Scientist: The target is a zinc finger domain-containing protein from Eubacteriales: MDQVVFCQSCGMPLESDDVKGTEKDGSKSECYCSYCYQNGGFTQDITMDEMIEINLNYLDEWNKGAEQKVTVEQAREQLRQFLPTLKRWQP

The starting antibody Fv, with its heavy chain (HC) and light chain (LC) each numbered sequentially, is: VH: QVQLVQSGAEVKKPGSSVKVSCKASGYDKTFRNVHWVRQAPGQGLEWIGYIRRSDGYTEYNQKFKDKATITADESTNTAYMELSSLRSEDTAVYYCARGGLVFAYWGQGTLVTVSS VL: DIQMTQSPSTLSASVGDRVTITCSASSSVRYLHWYQQKPGKAPKLLIYTFNKLQSGVPARFSGSGSGTEFTLTISSLQPDDFATYYCHQSNGGRTTFGQGTKVEVK

Backbone model:
């Protein structure tokens, strides 16, 4: 069974090495995508709330694949439950 | 809120160097990327590069990699950009800006004039 | 690096006009922002992440687009809106500005 791995910063799927970020030694990150993580550090100096709003920009794309569409407020609440489980946003 | 205060205007001779400072103040003194942006007279905005304050990692626009050196001093919450081997085409306003995603906060700009 | 091309370079308009500025990228961008700049001043953030209005920015400003084509719209131009506008992309730390669009009095 294939394991789906998500970026521990933004939640995007890490489906191939092409979308993975880089560690300080240049190796591919197993935790973070290339938009979020380069050379062993985060590229974006943002809060979790800011990341939630970034993810909401893709709501229409989410709804295209869903049998039940969600509203912006429903999606925001789902992200408020989801993002804190990701490694970047844990204390 | 965050305020970015830059050092004052500079008049320099060709061949010299200049170091512009950008001090962040306000309640958010933690890890913040600092970007530098150039605007030559009558021209558009050009990204120079940035420093990631958490570990000092820098990245530069290829155009400026042999011209600009970006550093930071964590004890004073200040970033610096040094321009070397100044020429007349380096005359510009230099801005610092905070953020890796958006530049919501900008310094007031530092005019560097290079003339003989 | 992703090249950003704005159109038009200069736009003459009157108060009350609907103003549309476009920004084209050489490849898909992850984040796209818009800034306003007036002479002698630092740029001011208007729109972040494609279509989000920055706090304090009037509702007559809006952003749209995705992928490689983006639009800034001013629904009814006001005297305060005569300025130069820049699009700005960021992909993993490296960024690029468009060349700017000057909106001037007709």
């Amino acid at each position: 069974m294939d394991q789906v791995v998500f970026c521990q910063s933004c939640g995007m799927p890490l489906e191939s090495d092409d979308v993975k970020g880089t560690e300080k030694d240049g190796s591919k990150s197993e935790c973070y995508c290339s938009y979020c993580y380069q050379n062993g550090g985060f590229t974006q100096d943002i809060t979790m709330d800011e990341m939630i709003e970034i993810n909401l920009n893709y709501l229409d794309e989410w709804n295209k694949g869903a049998e039940q569409k969600v509203t912006v407020e429903q999606a925001r609440e789902q992200l408020r439950q989801f993002l804190p489980t990701l490694k970047r946003w844990q204390p | 809120q965050v305020q970015l205060v830059q050092s004052g205007a500079e008049v320099k001779k060709p061949g010299s160097s200049v170091k512009v400072s950008c001090k962040a103040s306000g309640y958010d003194k933690t890890f913040r990327n600092v970007h530098w942006v150039r605007q030559a007279p009558g021209q558009g905005l050009e990204w120079i590069g940035y420093i990631r304050r958490s570990d000092g990692y820098t990245e530069y626009n290829q155009k400026f990699k042999d011209k600009a050196t970006i550093t930071a001093d964590e004890s004073t919450n200040t970033a610096y950009m040094e321009l070397s081997s100044l020429r007349s085409e380096d005359t510009a306003v230099y801005y610092c800006a905070r953020g890796g995603l958006v530049f919501a906060y900008w310094g007031q700009g530092t005019l560097v004039t290079v003339s003989s | 690096d992703i090249q950003m091309t704005q159109s038009p370079s200069t736009l003459s308009a009157s108060v009350g006009d609907r103003v549309t500025i476009t920004c084209s990228a050489s490849s898909s961008v992850r984040y796209l922002h818009w800034y306003q700049q007036k002479p002698g001043k630092a740029p001011k953030l208007l729109i972040y992440t494609f279509n989000k209005l920055q706090s304090g920015v009037p509702a007559r400003f809006s952003g749209s687009g995705s992928g490689t084509e983006f639009t800034l719209t001013i629904s009814s131009l006001q005297p305060d809106d005569f300025a130069t506008y820049y699009c700005h992309q960021s992909n993993g730390g490296r960024t690029t500005f468009g060349q700017g669009t000057k909106v001037e009095v007709k």

Colleague: All structures and binding changes here are computational predictions, not experimental observations.

Scientist: Does HC Tyr57Phe/LC Arg30Ser make the binder stick better to the target?

Colleague: No, predicted binding is worse. The candidate loses a hydroxyl in CDR-H2 and a positive charge in CDR-L1. Neither it nor its parent, the best design so far, is placed reliably on the target, so contacts cannot explain the result.

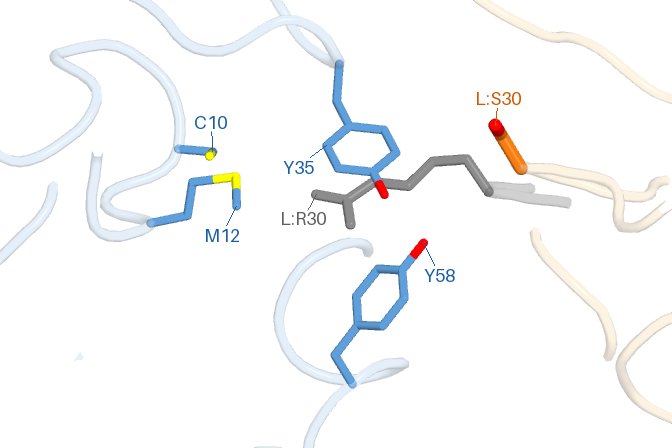
LC Arg30Ser is shown with the old side chain gray, the new one orange, and target Cys10, Met12, Tyr35 and Tyr58 blue. Each close-up shows one of several predicted models, with close polar atoms joined by dashes; the text counts only contacts that most of the models share.

Scientist: Would HC Arg52Asn bind more weakly than the parent, or more strongly?

Colleague: More weakly, the prediction says. A long, charged CDR-H2 side chain becomes short and neutral. Reach or charge may matter, but the binding mode is uncertain before and after.

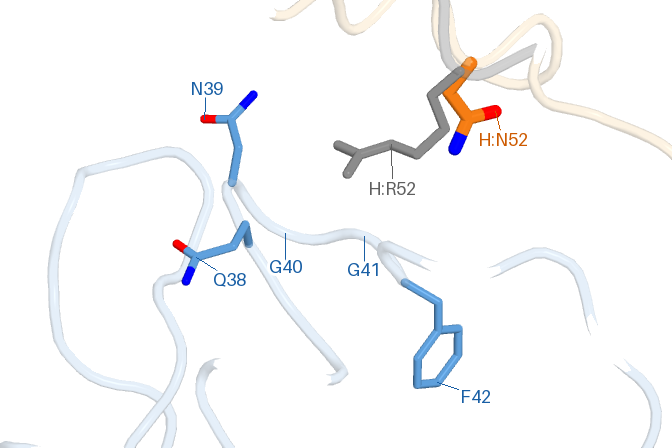
HC Arg52Asn is shown with target residues Gln38 through Phe42.

Scientist: True or false: HC Tyr57Phe alone binds less tightly than the parent.

Colleague: False; computed binding is roughly equal, and the pose remains unsettled. The hydroxyl seems dispensable here, which suggests that the earlier pair suffers from LC Arg30Ser, alone or in combination.

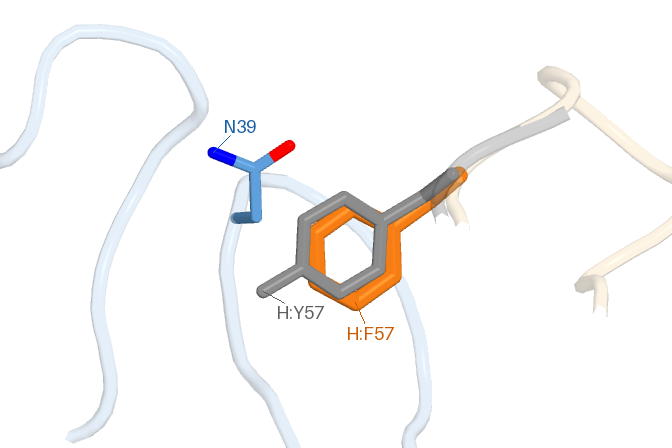
HC Tyr57Phe is shown with target Asn39.

Scientist: Does HC Arg52Ser/LC Arg30Tyr lose or gain affinity?

Colleague: It loses predicted affinity. Two loop arginines give way to a small polar residue and an aromatic one. Without dependable contacts, I cannot divide the loss between them.

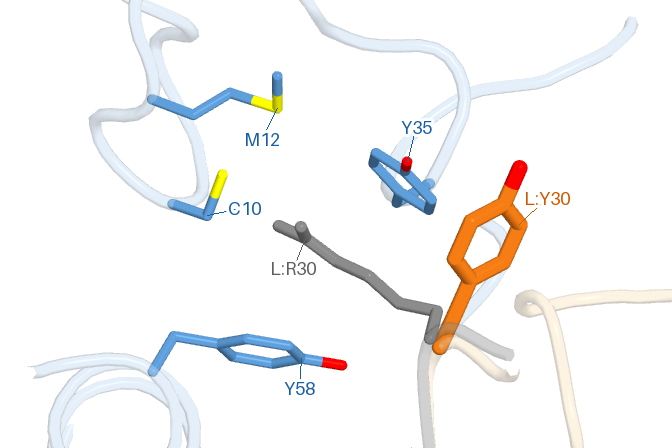
LC Arg30Tyr is shown with target Cys10, Met12, Tyr35 and Tyr58.

Scientist: Does HC Gly100Tyr enhance binding?

Colleague: No, it reduces modelled binding. A bulky ring in place of glycine could crowd or stiffen CDR-H3, though there is no trustworthy pose to confirm that. The starting design remains the parent.

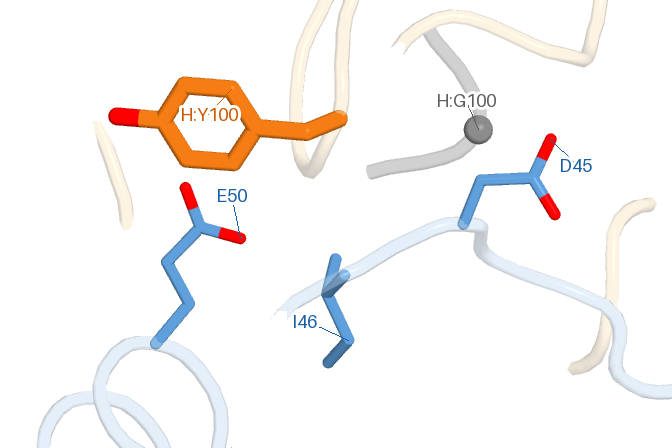
HC Gly100Tyr is shown with target Asp45, Ile46 and Glu50, with the old binder laid onto the new pose.

Scientist: Does HC Asn33Ile make the binder stick better?

Colleague: Yes, predicted binding improves greatly, and this candidate becomes the parent. With asparagine at this CDR-H1 position the binder has no reliable placement, whereas isoleucine rests against target Thr43 and Gln44. Its branched, nonpolar side chain plausibly fits the carbon-rich parts of those polar residues.

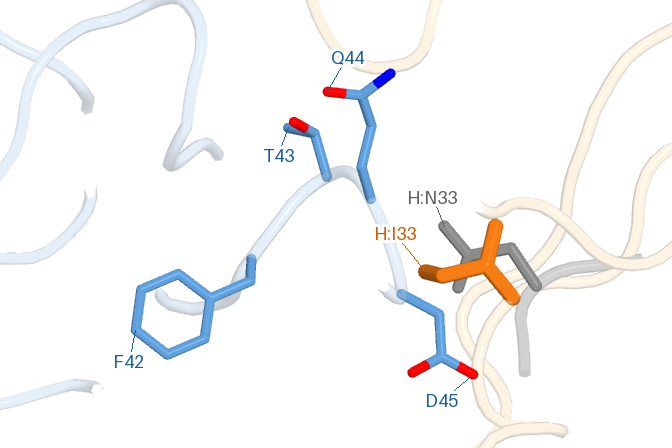
HC Asn33Ile is shown with target Phe42, Thr43, Gln44 and Asp45.

Scientist: Would HC Tyr57Gln bind more weakly than this parent, or more strongly?

Colleague: More weakly, by prediction. Tyrosine lies against target Gln38 and Asn39, while glutamine keeps only Asn39. Elsewhere, target Gln44 trades a hydrogen bond with the LC Gly92 backbone for one with LC Ser90. Since phenylalanine is tolerated in the starting design, the ring probably matters more than the hydroxyl.

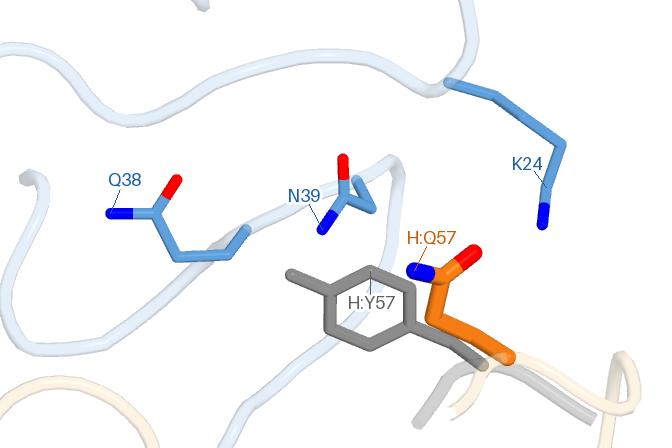
HC Tyr57Gln is shown with target Lys24, Gln38 and Asn39.

Scientist: True or false: HC Val102Ala binds less tightly than the parent.

Colleague: False; it is predicted to bind more tightly and is carried forward. Neither side chain at this CDR-H3 position makes lasting contact with the target. However, LC Thr49 gains a hydrogen bond to target Asn57, while the LC Gly92 backbone loses its bond to target Gln44. The benefit looks indirect, perhaps because a smaller residue lets the loops settle differently.

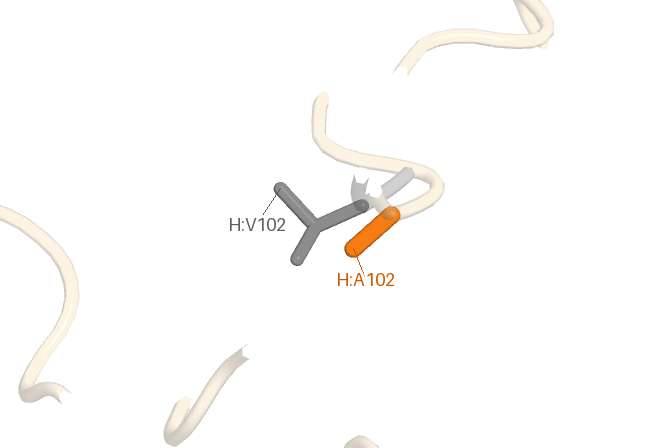
HC Val102Ala is shown, with no target residue close enough to draw.

Scientist: Does HC Thr30Val lose or gain affinity?

Colleague: Neither, as computed, so the parent stays. These similarly shaped residues both just graze target Asp45 from CDR-H1, so exchanging a hydroxyl for a methyl probably has little to act on.

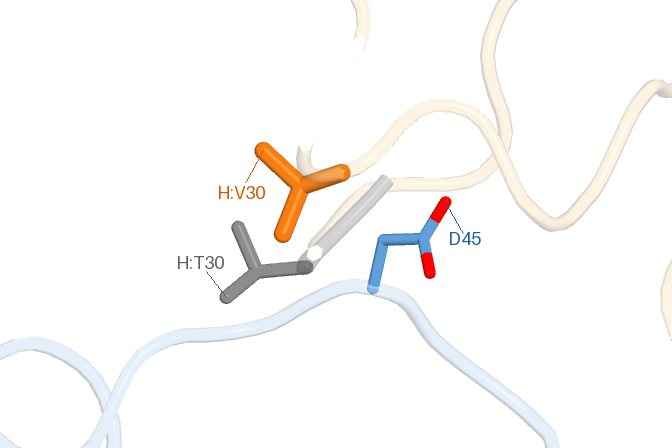
HC Thr30Val is shown with target Asp45.

Scientist: Does HC Tyr50Val enhance binding?

Colleague: No, predicted binding is essentially unaltered, and tyrosine stays. Its ring in CDR-H2 only brushes target Thr43, and the shorter valine has no persistent contact. That marginal touch apparently contributes little.

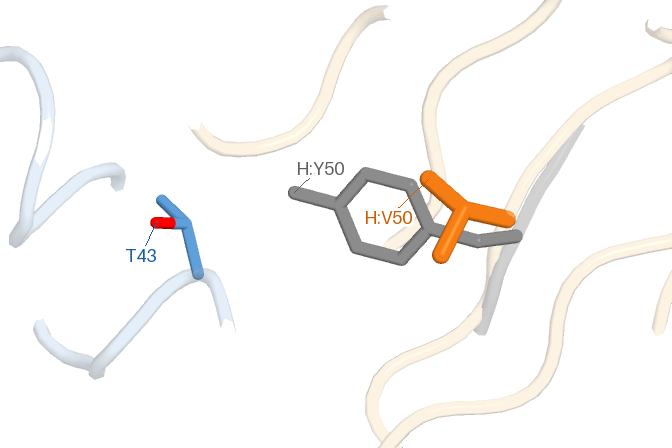
HC Tyr50Val is shown with target Thr43.

Scientist: Does LC Arg30Ser alone make the binder stick better?

Colleague: No, it makes modelled binding worse. Both residues sit against target Tyr35, so the contacts do not explain the loss. Arginine's length or charge may help, which would fit both earlier pairs that replace it.

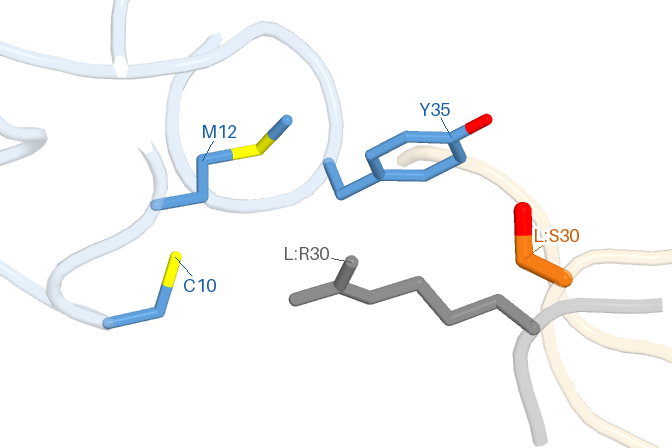
LC Arg30Ser is shown with target Cys10, Met12 and Tyr35.

Scientist: Would HC Arg52Ser alone bind more weakly, or more strongly?

Colleague: Weaker binding is expected. Arginine hydrogen-bonds to the backbone of target Gln38, Asn39, Gly41 and Phe42, and leans on Gly41. Serine holds none of these contacts. A long side chain with several hydrogen-bond donors seems to suit this loop's carbonyls, which could also explain the result with asparagine.

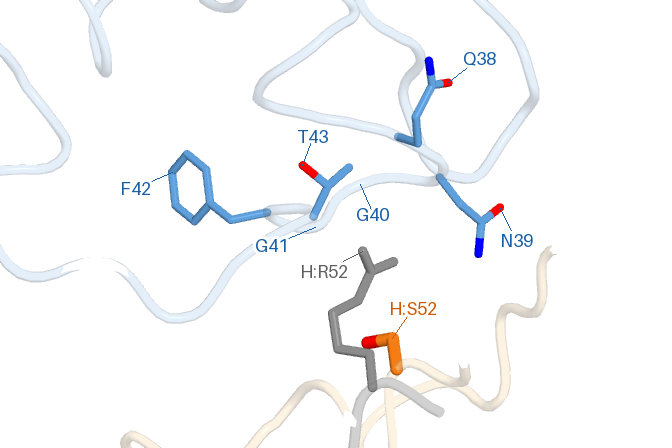
HC Arg52Ser is shown with target residues Gln38 through Thr43.

Scientist: True or false: the reversion HC Ile33Asn binds less tightly than the parent.

Colleague: True, predicted binding is weaker, so isoleucine stays. Packing against target Thr43 and Gln44 gives way to hydrogen bonds from asparagine to the Thr43 backbone and from its own backbone to target Asp45. HC Leu101 shifts from target Glu50 to Gln44, HC Arg52 loses its bond to the target Phe42 backbone, and HC Gly99 loses its backbone pairing with Asp45. The new hydrogen bonds apparently do not repay the lost packing and disturbed neighbours.

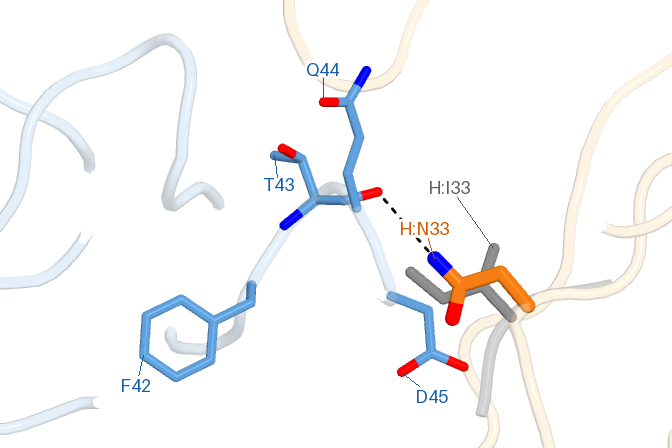
HC Ile33Asn is shown with target Phe42, Thr43, Gln44 and Asp45.

Scientist: Does HC Arg32Lys/HC Tyr50Phe lose or gain affinity?

Colleague: It gains predicted affinity and becomes the parent. In CDR-H1, lysine keeps arginine's backbone hydrogen bond to target Asp45 but not its packing there. Phenylalanine settles against target Thr43, which tyrosine only skims, and HC Tyr57 picks up contact with target Gln38. Removing the hydroxyl may let the ring seat better, but neither substitution appears alone, so neither can take the credit.

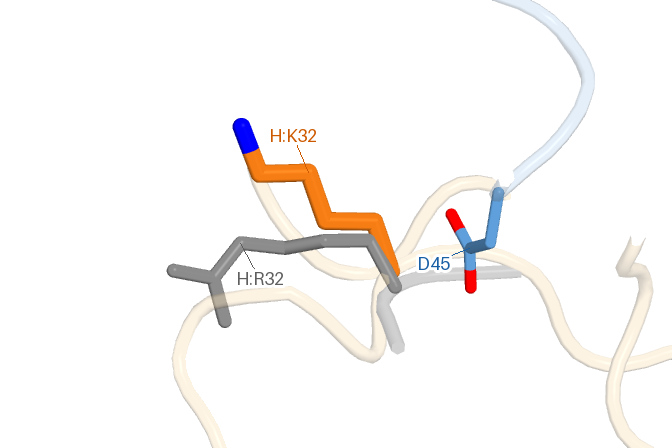
HC Arg32Lys is shown with target Asp45.

Scientist: Does LC Ser90Phe enhance binding?

Colleague: No, computed binding is about the same, so serine stays. In CDR-L3, phenylalanine presses against target Gln44, which serine hardly reaches, and the HC Gly100 backbone gains a hydrogen bond to Gln44. At target Asp45, HC Lys32 gains packing and HC Arg98 bonds to the target backbone. However, HC Lys32 and HC Ile33 lose their backbone bonds to Asp45, and Ile33 loses its packing there. The gains and losses may simply cancel.

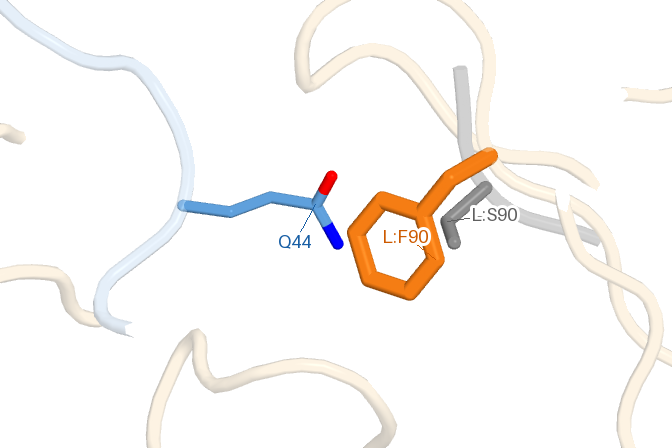
LC Ser90Phe is shown with target Gln44.

Scientist: Which design is best overall?

Colleague: The candidate carrying HC Arg32Lys/Asn33Ile/Tyr50Phe/Val102Ala, with LC unchanged. It has a confidently modelled interface and is predicted to bind far better than the start: VH: QVQLVQSGAEVKKPGSSVKVSCKASGYDKTFKIVHWVRQAPGQGLEWIGFIRRSDGYTEYNQKFKDKATITADESTNTAYMELSSLRSEDTAVYYCARGGLAFAYWGQGTLVTVSS VL: DIQMTQSPSTLSASVGDRVTITCSASSSVRYLHWYQQKPGKAPKLLIYTFNKLQSGVPARFSGSGSGTEFTLTISSLQPDDFATYYCHQSNGGRTTFGQGTKVEVK

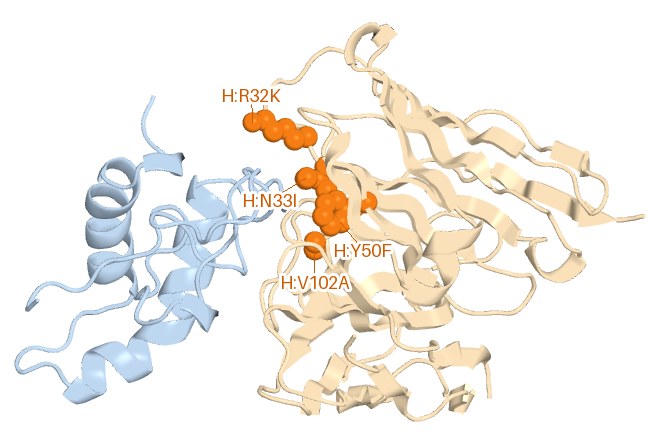
The whole final complex is shown with the target pale blue, the binder pale orange, and side chains that differ from the start as orange spheres.

Scientist: What does this target want from a binder?

Colleague: The predictions favor a grip on the target loop from Gln38 to Asp45: nonpolar isoleucine at HC 33, arginine at HC 52 to bond with the backbone, and an aromatic ring at HC 57. They also favor arginine at LC 30 beside target Tyr35, a small alanine at HC 102, and HC Lys32 together with HC Phe50.

Other modelled contacts are untested by substitution. HC Asp55 and HC Arg98 form salt bridges with target Lys24 and Asp45, respectively. HC Leu101 lies against target Ile46, Glu50 and Ile54, while LC Tyr31, Thr49 and Lys52 meet the target helix around Ile54 and Asn57.

The predictions argue against short polar residues at HC 33, HC 52 and LC 30, glutamine at HC 57, and tyrosine in place of HC Gly100. Valine at HC 30 or HC 50 brings no predicted gain, and neither does extra packing at LC 90 that comes at the cost of existing contacts.